Researcher: A glutamate offers its negative charge from one helix of our target's site, near two tyrosines and a loop from the start of the chain. The target is a flavin reductase from Micromonosporaceae, and the binder is a nanobody.

Target sequence: MSGSRSHIPSRPLWYCHSCPGVPWPCPPARASLLAEYADDRTALAVYLGSNLYEALADLHRLRPNPGPDAAAVFARFLAWAVPPRAPYWPEGEPSRNQRP

Starting nanobody: QVQLVESGGGLVQAGDSLRLACAASGITVNSYSMGWFRQAPGKEREYIARIGPITGRTYYADSVKGRYTISRDNAKNTAYLQMNSLKPEDTANYYCAATKLPGSTTRPEDYQYWGQGTQVTVSS

This is the structural model for those sequences.
């Protein structure tokens, strides 16, 4: 019997299979992704970029005019995992004054 | 459309080795978790192994640990299962599966796409 906790995307719209009406990655999927890649943020970014690419292609195929909003799809698939600009960079850069 | 096609099954003797392949189209194996399951007649599908996206971290069921090795070749868009020291109880239909879930998932319902299976028969 399928579990209610299988948070996989349903293509081509990429909604969560287990969360009615919720875009994937849903909150449980995001938590799982962050945990799986806790020690390798580059791998996380590459993985999320692959999802973004696939999703943009699927959504464009479904509605090519006007096409998907790339900024919105980026925010949905990747931006939540990229840390906001911070007053310091924890990976050993001694001075970073980058604030959005 | 996503397609997973298994190959490499057959009849072998106990103690033999066999290499299964799962050729994928419609997905990139590097960006999916690829898994292998098996099913003997009258039994539920049994998790065997998986390889995670990007980093390629591997996981194995206890029943096959040390005997089976999962791998992938991103250039051929293919996942593999090397099976060594085969036993008659390894006789089953072997299925390749794929999912976007990157963690250690062992349930068939966690997998989005499935192949048709390839039969492995190990005689004593």
């Amino acid at each position: 019997m399928s579990g209610s906790r299988s948070h996989i995307p349903s293509r081509p719209l990429w909604y969560c299979h287990s969360c009615p009406g919720v875009p994937w990655p849903c909150p449980p999927a995001r938590a799982s992704l962050l945990a799986e890649y806790a020690d390798d943020r580059t791998a996380l970014a590459v993985y999320l970029g692959s999802n973004l690419y696939e999703a943009l292609a699927d959504l464009h195929r479904l509605r090519p005019n006007p096409g998907p909003d790339a900024a919105a799809v980026f925010a949905r698939f990747l931006a939540w995992a990229v840390p906001p600009r911070a007053p310091y960079w924890p990976e050993g850069e001694p001075s970073r004054n980058q604030r959005p | 459309q996503v397609q997973l096609v298994e190959s490499g099954g057959g009849l072998v003797q106990a103690g033999d080795s066999l290499r299964l392949a799962c050729a994928a189209s419609g997905i990139t194996v590097n960006s999916y978790s690829m898994g292998w399951f098996r099913q003997a007649p009258g039994k539920e599908r049994e998790y065997i192994a998986r390889i995670g996206p990007i980093t390629g971290r591997t996981y194995y069921a206890d029943s096959v640990k040390g005997r089976y090795t999962i791998s992938r070749d991103n250039a051929k868009n293919t996942a593999y299962l090397q099976m060594n020291s085969l036993k008659p109880e390894d006789t089953a239909n072997y299925y390749c599966a794929a999912t976007k879930l990157p963690g250690s998932t062992t349930r068939p319902e966690d997998y989005q796409y499935w192949g048709q299976g390839t039969q492995v028969t190990v005689s004593s």

Modeller: That is the target's Glu54, with residues numbered sequentially along each chain, not by an antibody scheme. At the start it meets the binder's Ser31 and Tyr32 in CDR1 and Lys100 in CDR3. CDR2 lies against the target's helices, while CDR3 also reaches the loop from Ser6 to Pro9. Every structure and outcome here is a computed prediction, not a laboratory measurement.

Researcher: The binder's Leu101, in CDR3, rests against the target's Ile8. Could L101G boost binding?

Modeller: Yes, it is predicted to, and this becomes the best design so far. Gly101 only grazes the target's His7 and Ile8, but the binder's Lys100 gains a hydrogen bond to Ser50 and its Arg57 a salt bridge to Asp39, while some contacts with Glu36 and Tyr37 go. Removing the side chain may let CDR3 settle differently.

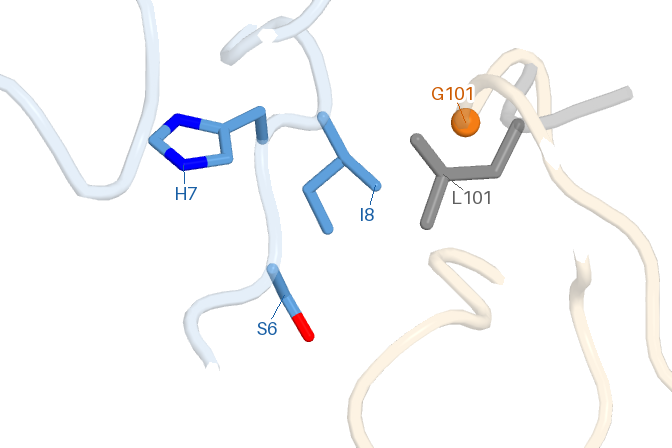
L101G beside the target's Ser6, His7 and Ile8, with the old side chain gray, the new one orange and target residues blue. In every panel, a dashed line is a polar contact in that particular model; the text goes by what most predictions agree on, which may be fewer bonds.

Researcher: Thr55, in CDR2, hardly reaches the target's Asp40 and Ala43. If T55N were made, would binding suffer?

Modeller: No, predicted binding improves, so we keep it. Asn55 lies against the target's Tyr37, and the backbone of the binder's Pro53 hydrogen-bonds to that tyrosine, though CDR3 gives up contacts with Ser6 and Pro9. The longer, flat amide probably suits the aromatic ring.

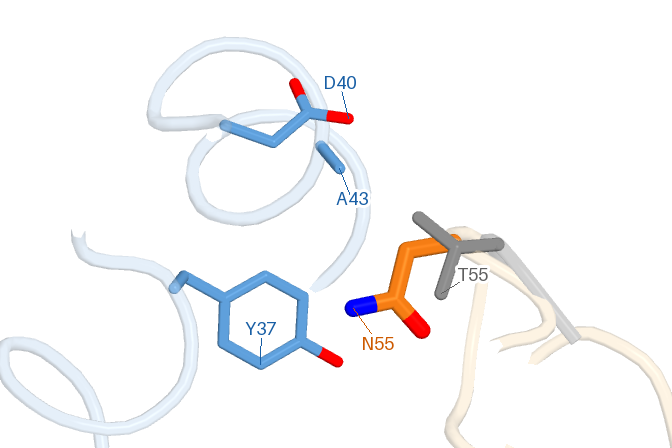
T55N with the target's Tyr37, Asp40 and Ala43.

Researcher: In CDR3, Gly101 now makes a backbone hydrogen bond to the target's Tyr47, and Pro108 has no lasting contact. Would G101R with P108L be a step backward?

Modeller: Yes, a large one in the prediction, so both are dropped. Arg101 leans on the target's Ser6 and Ile8 without the Tyr47 bond, Leu108 makes no steady contact, and the binder's Asn55 leaves Tyr37. Bulk at 101 may displace the loop, but this trial cannot separate the mutations.

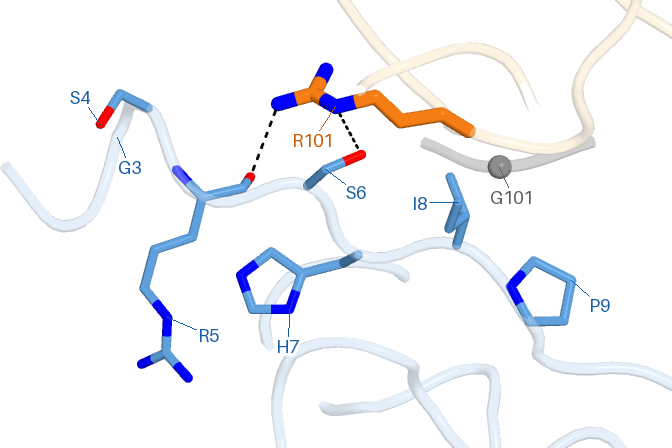
G101R with the target's stretch from Gly3 to Pro9.

Researcher: Ser31, in CDR1, now just brushes the target's Tyr47, Ser50 and Glu54. Estimate whether S31T improves, impairs or maintains binding.

Modeller: It likely maintains predicted binding, and we stay with serine. Thr31 nestles against the target's Ser50, so there seems to be room for a methyl group but little reward.

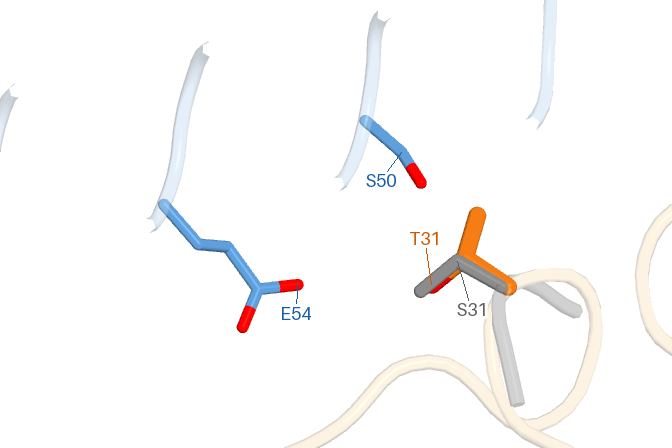
S31T with the target's Ser50 and Glu54.

Researcher: Pro53, in CDR2, sits against the target's Tyr47 and bonds through its backbone to Tyr37. If we make P53M, do we lose affinity?

Modeller: Yes, predicted affinity falls sharply, and proline stays. Met53 keeps both contacts, yet the binder's Tyr32 loses its hydrogen bond to Glu54, and its Lys100 the one to Ser50. Perhaps the rigid proline ring holds a shape that positions the neighboring loops.

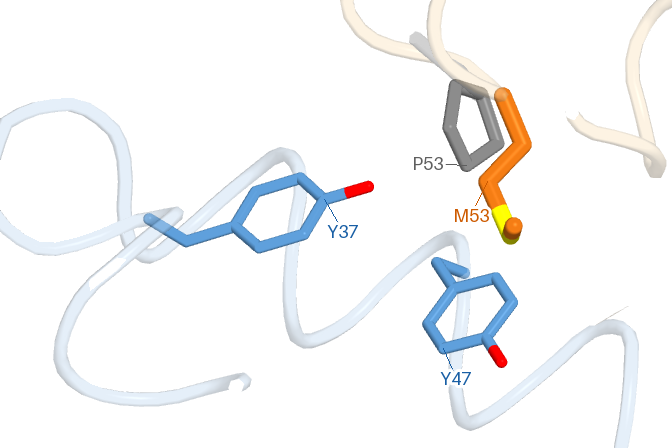
P53M with the target's Tyr37 and Tyr47.

Researcher: The binder's Lys100 touches the target's Pro9, hydrogen-bonds to Ser50 and Asn51, and forms a salt bridge with Glu54. Will K100L let the binder engage more strongly?

Modeller: No, less strongly in the model, so it is set aside. Leu100 finds the target's Pro9, Arg11 and Trp14 and makes a backbone bond to Tyr47, but it cannot replace the amine's interactions. The binder's Tyr32 also loses its bond to Glu54. Nonpolar contact apparently repays only part of that.

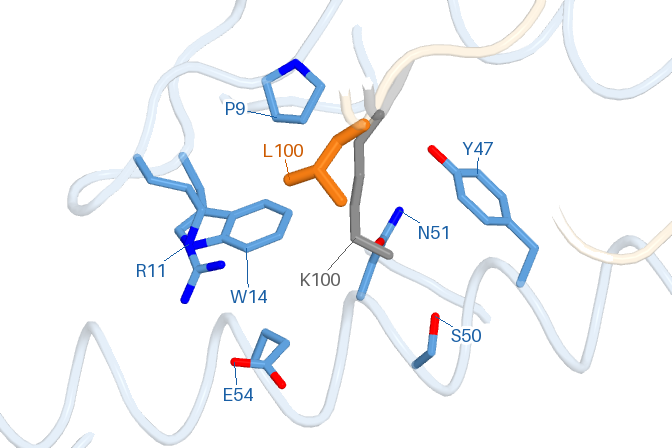
K100L among the target's Pro9, Arg11, Trp14, Tyr47, Ser50, Asn51 and Glu54.

Researcher: Take the same lysine, reaching from the target's Pro9 to Glu54. Could K100A boost binding?

Modeller: No, it is expected to reduce binding greatly, and lysine remains. Ala100 touches only Pro9. It gives up both the charge and most of the hydrocarbon, which may be why it fares worse than leucine.

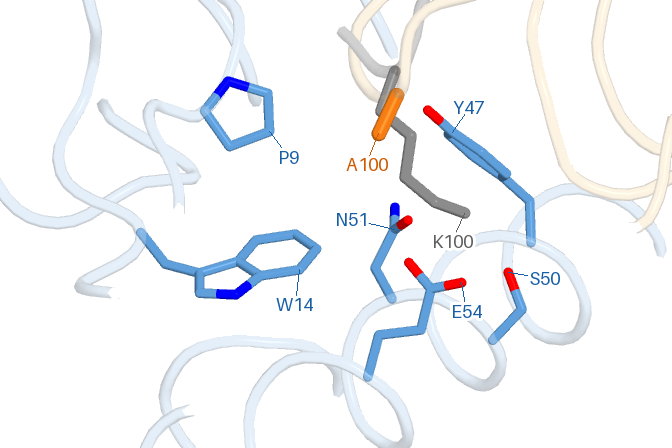
K100A with the target's Pro9, Trp14, Tyr47, Ser50, Asn51 and Glu54.

Researcher: In CDR3, Pro102 contacts the target's His7, Ala29 and Ser32, while Thr105 has no stable partner. If P102I and T105L were made together, would binding suffer?

Modeller: No, modelled binding improves, and both join the best design so far. Ile102 fits against the target's Ala29 and Leu33 and makes a backbone-to-backbone hydrogen bond with His7. The backbone of Leu105 bonds to Ser6. Replacing proline frees a backbone NH and isoleucine suits a nonpolar patch, but neither mutation can take the credit alone.

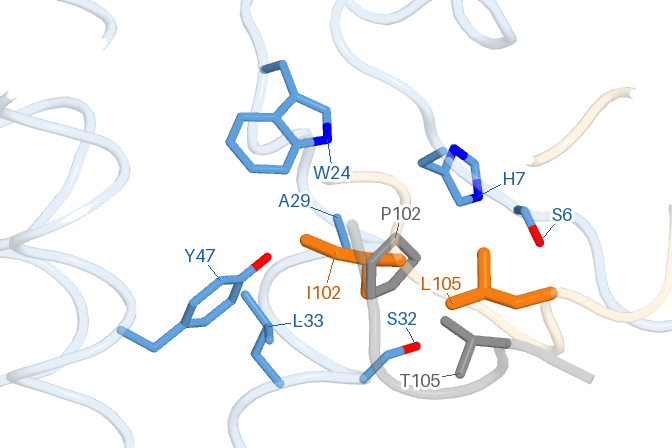
P102I and T105L with the target's Ser6, His7, Trp24, Ala29, Ser32, Leu33 and Tyr47.

Researcher: The binder's Asn55 still lies against the target's Tyr37. Would N55T, restoring the original residue, be a step backward?

Modeller: Yes, predicted binding worsens greatly, so asparagine stays. Thr55 again only skims Asp40 and Ala43, and the binder's Leu105 loses its bond to Ser6. Asparagine is now favored in two backgrounds, which supports the value of reaching Tyr37.

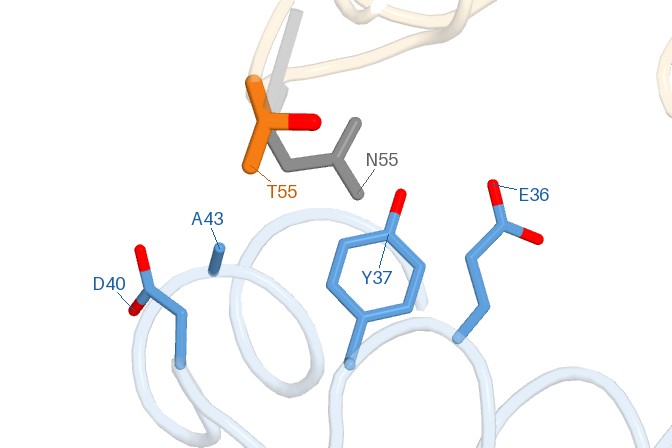
N55T with the target's Glu36, Tyr37, Asp40 and Ala43.

Researcher: Tyr111, in CDR3, makes no consistent contact with the target. Estimate whether Y111F improves, impairs or maintains binding.

Modeller: It improves predicted binding and is carried forward. Phe111 has no steady target contact either, so the contacts don't explain the gain. Losing the hydroxyl might affect how CDR3 sits on the nanobody itself.

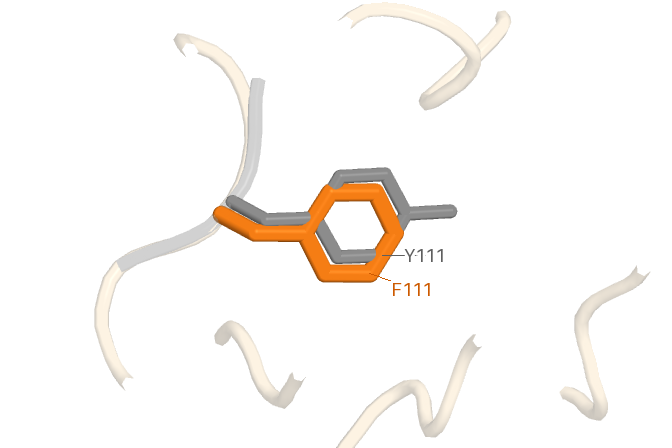
Y111F, with no target residue close enough to be drawn.

Researcher: Back to the binder's Gly101 and its backbone bond to the target's Tyr47. If we make G101V, do we lose affinity?

Modeller: Yes, computed affinity drops steeply, and we keep glycine. Val101 presses against the target's Ile8 and Pro9, while the binder's Ile102 loses its His7 bond and shifts from Ala29 and Ser32 toward Tyr47. Designs with leucine, arginine or valine here all trail their glycine counterparts, suggesting that the loop needs glycine's small size or backbone freedom.

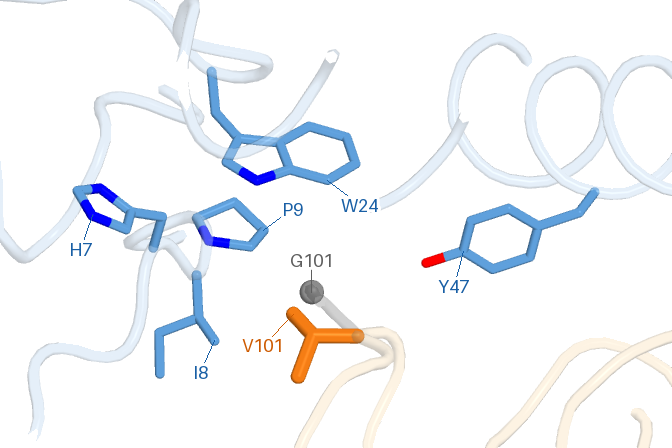
G101V with the target's His7, Ile8, Pro9, Trp24 and Tyr47.

Researcher: The binder's Lys100 now rests on the target's Tyr47 as well as Pro9, still bonding to Ser50, Asn51 and Glu54. Will K100R let it engage more strongly?

Modeller: No, less strongly by prediction, so lysine stays. Arg100 preserves the hydrogen bonds and salt bridge and touches Trp14, but leaves Tyr47. The contacts don't clearly explain the loss. Charge alone seems insufficient, and the slimmer lysine may fit better.

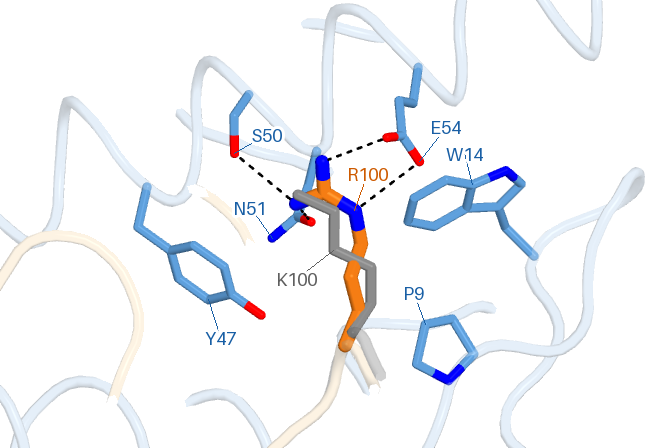
K100R with the target's Pro9, Trp14, Tyr47, Ser50, Asn51 and Glu54.

Researcher: Tyr32, in CDR1, lies against the target's Glu54 and hydrogen-bonds to both it and Arg11. Could Y32V boost binding?

Modeller: No, it is predicted to reduce binding and is not kept. Val32 has no steady contact, presumably because it lacks the reach and the hydroxyl. The binder's Lys100 also loses Tyr47 and Ser50, and its Arg57 loses a salt bridge with Glu36, despite new CDR3 contacts elsewhere.

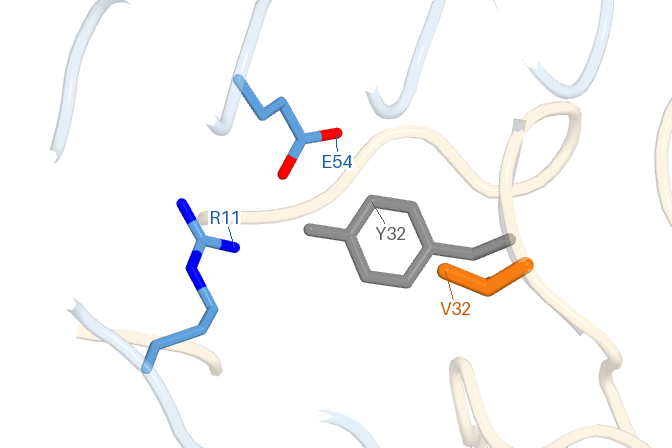
Y32V with the target's Arg11 and Glu54.

Researcher: Gly103, in CDR3, makes only glancing contact with the target's Arg5 and Ser6. If G103N were made, would binding suffer?

Modeller: Yes, it suffers in the model, so glycine remains. Asn103 meets the target's Ser32, but the binder's Ile102 loses its His7 bond and its contact with Ala29. As with valine at 101, an added side chain appears to push Ile102 out of place.

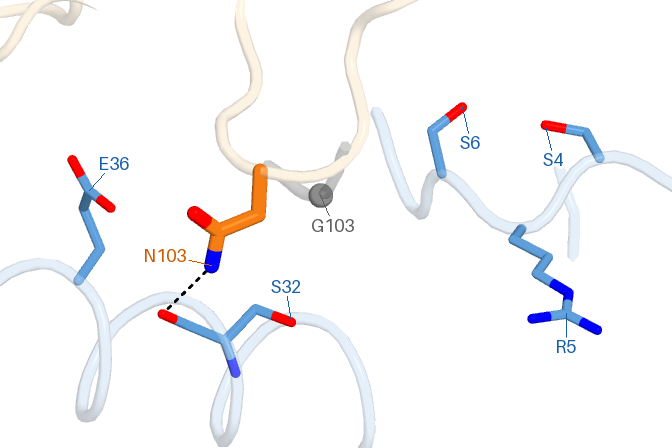
G103N with the target's Ser4, Arg5, Ser6, Ser32 and Glu36.

Researcher: Ser104, also in CDR3, hydrogen-bonds to the target's Ser6. Would S104Q be a step backward?

Modeller: No, the prediction is more like standing still, and we keep serine. Gln104 trades that bond for contact with the target's Gly3, apparently an even exchange.

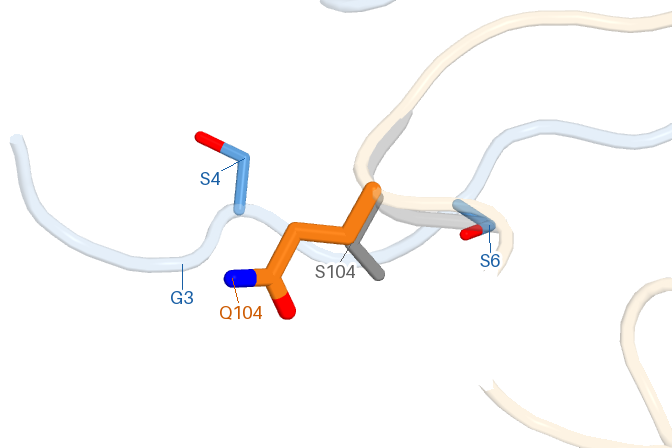
S104Q with the target's Gly3, Ser4 and Ser6.

Researcher: The binder's Leu105 bonds through its backbone to the target's Ser6. Estimate whether L105Q improves, impairs or maintains binding.

Modeller: It is predicted to impair binding severely, so leucine stays. Gln105 scarcely meets the target's Ser6, His7 and Ile8. The binder also loses the hydrogen bonds from Lys100 to Ser50, Gly101 to Tyr47 and Ile102 to His7. Although leucine's contact is through the backbone, its nonpolar side chain may support the whole loop's shape.

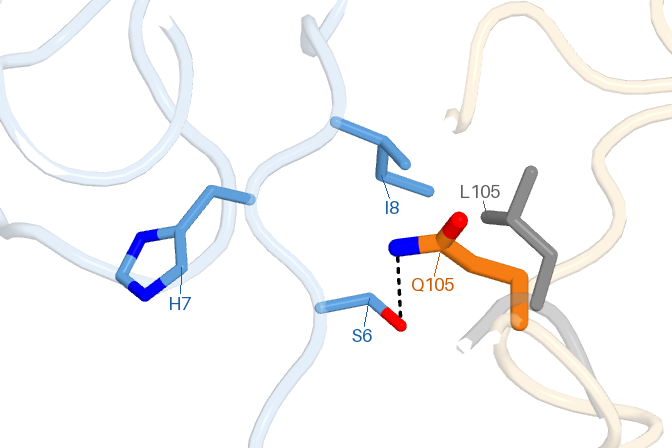
L105Q with the target's Ser6, His7 and Ile8.

Researcher: Arg57, in CDR2, lies along the target's Glu36, forming a salt bridge with it and a hydrogen bond to its backbone. If we make R57H, do we lose affinity?

Modeller: Yes, predicted affinity falls, and arginine is retained. His57 manages a hydrogen bond to Glu36 but no salt bridge, probably because it is shorter and mostly uncharged. The binder's Ile102 also slips off Glu36, and its Gly101 loses the Tyr47 bond.

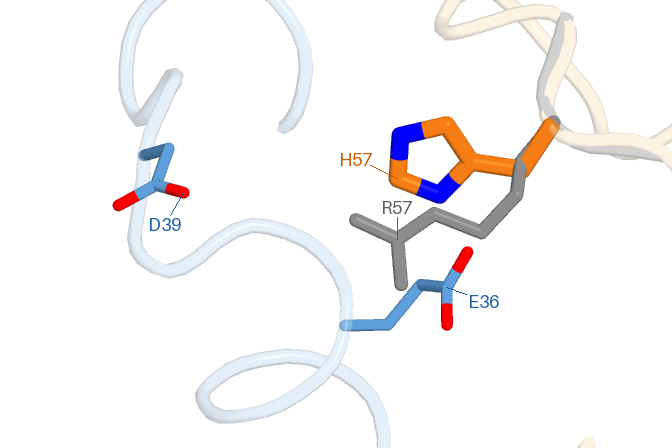
R57H with the target's Glu36 and Asp39.

Researcher: Which design comes out best overall?

Modeller: The one carrying T55N, L101G, P102I, T105L and Y111F. It is predicted to bind far better than the start, with a confidently modelled interface.

Final nanobody: QVQLVESGGGLVQAGDSLRLACAASGITVNSYSMGWFRQAPGKEREYIARIGPINGRTYYADSVKGRYTISRDNAKNTAYLQMNSLKPEDTANYYCAATKGIGSLTRPEDFQYWGQGTQVTVSS

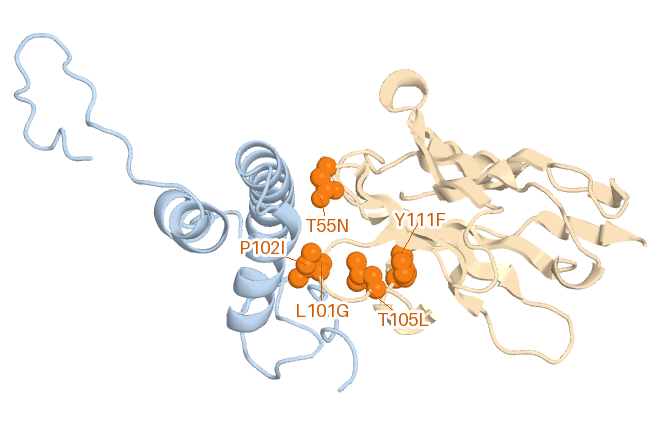
The whole final complex, with the target pale blue, the binder pale orange and side chains that differ from the start as orange spheres.

Researcher: What does this target want from a binder?

Modeller: The predictions favor a positive partner for each of two target glutamates. Glu54 takes the binder's Lys100, which also bonds to Ser50 and Asn51, with Tyr32 alongside. Glu36 takes Arg57, supported by hydrogen bonds from Asn55 and Tyr59. In CDR2 they also favor asparagine at 55 against the target's Tyr37 and proline at 53 against Tyr47. The binder's Ile54 covers Ala43, Val46 and Tyr47, though it is untested.

In CDR3, they favor a shape that lets the backbone bond to the target's Ser6, His7 and Tyr47: glycines at 101 and 103, with nonpolar Ile102 and Leu105, introduced as a pair. Phenylalanine at 111 is preferred for unclear reasons, and positions 31 and 104 tolerate the polar swaps tried.

They argue against adding side chains at those glycines, glutamine at 105, methionine at 53, shorter residues at 32, 55 or 57, and replacing Lys100, even with arginine. A new contact here often comes at the cost of a hydrogen bond elsewhere, so judge each mutation by the whole interface.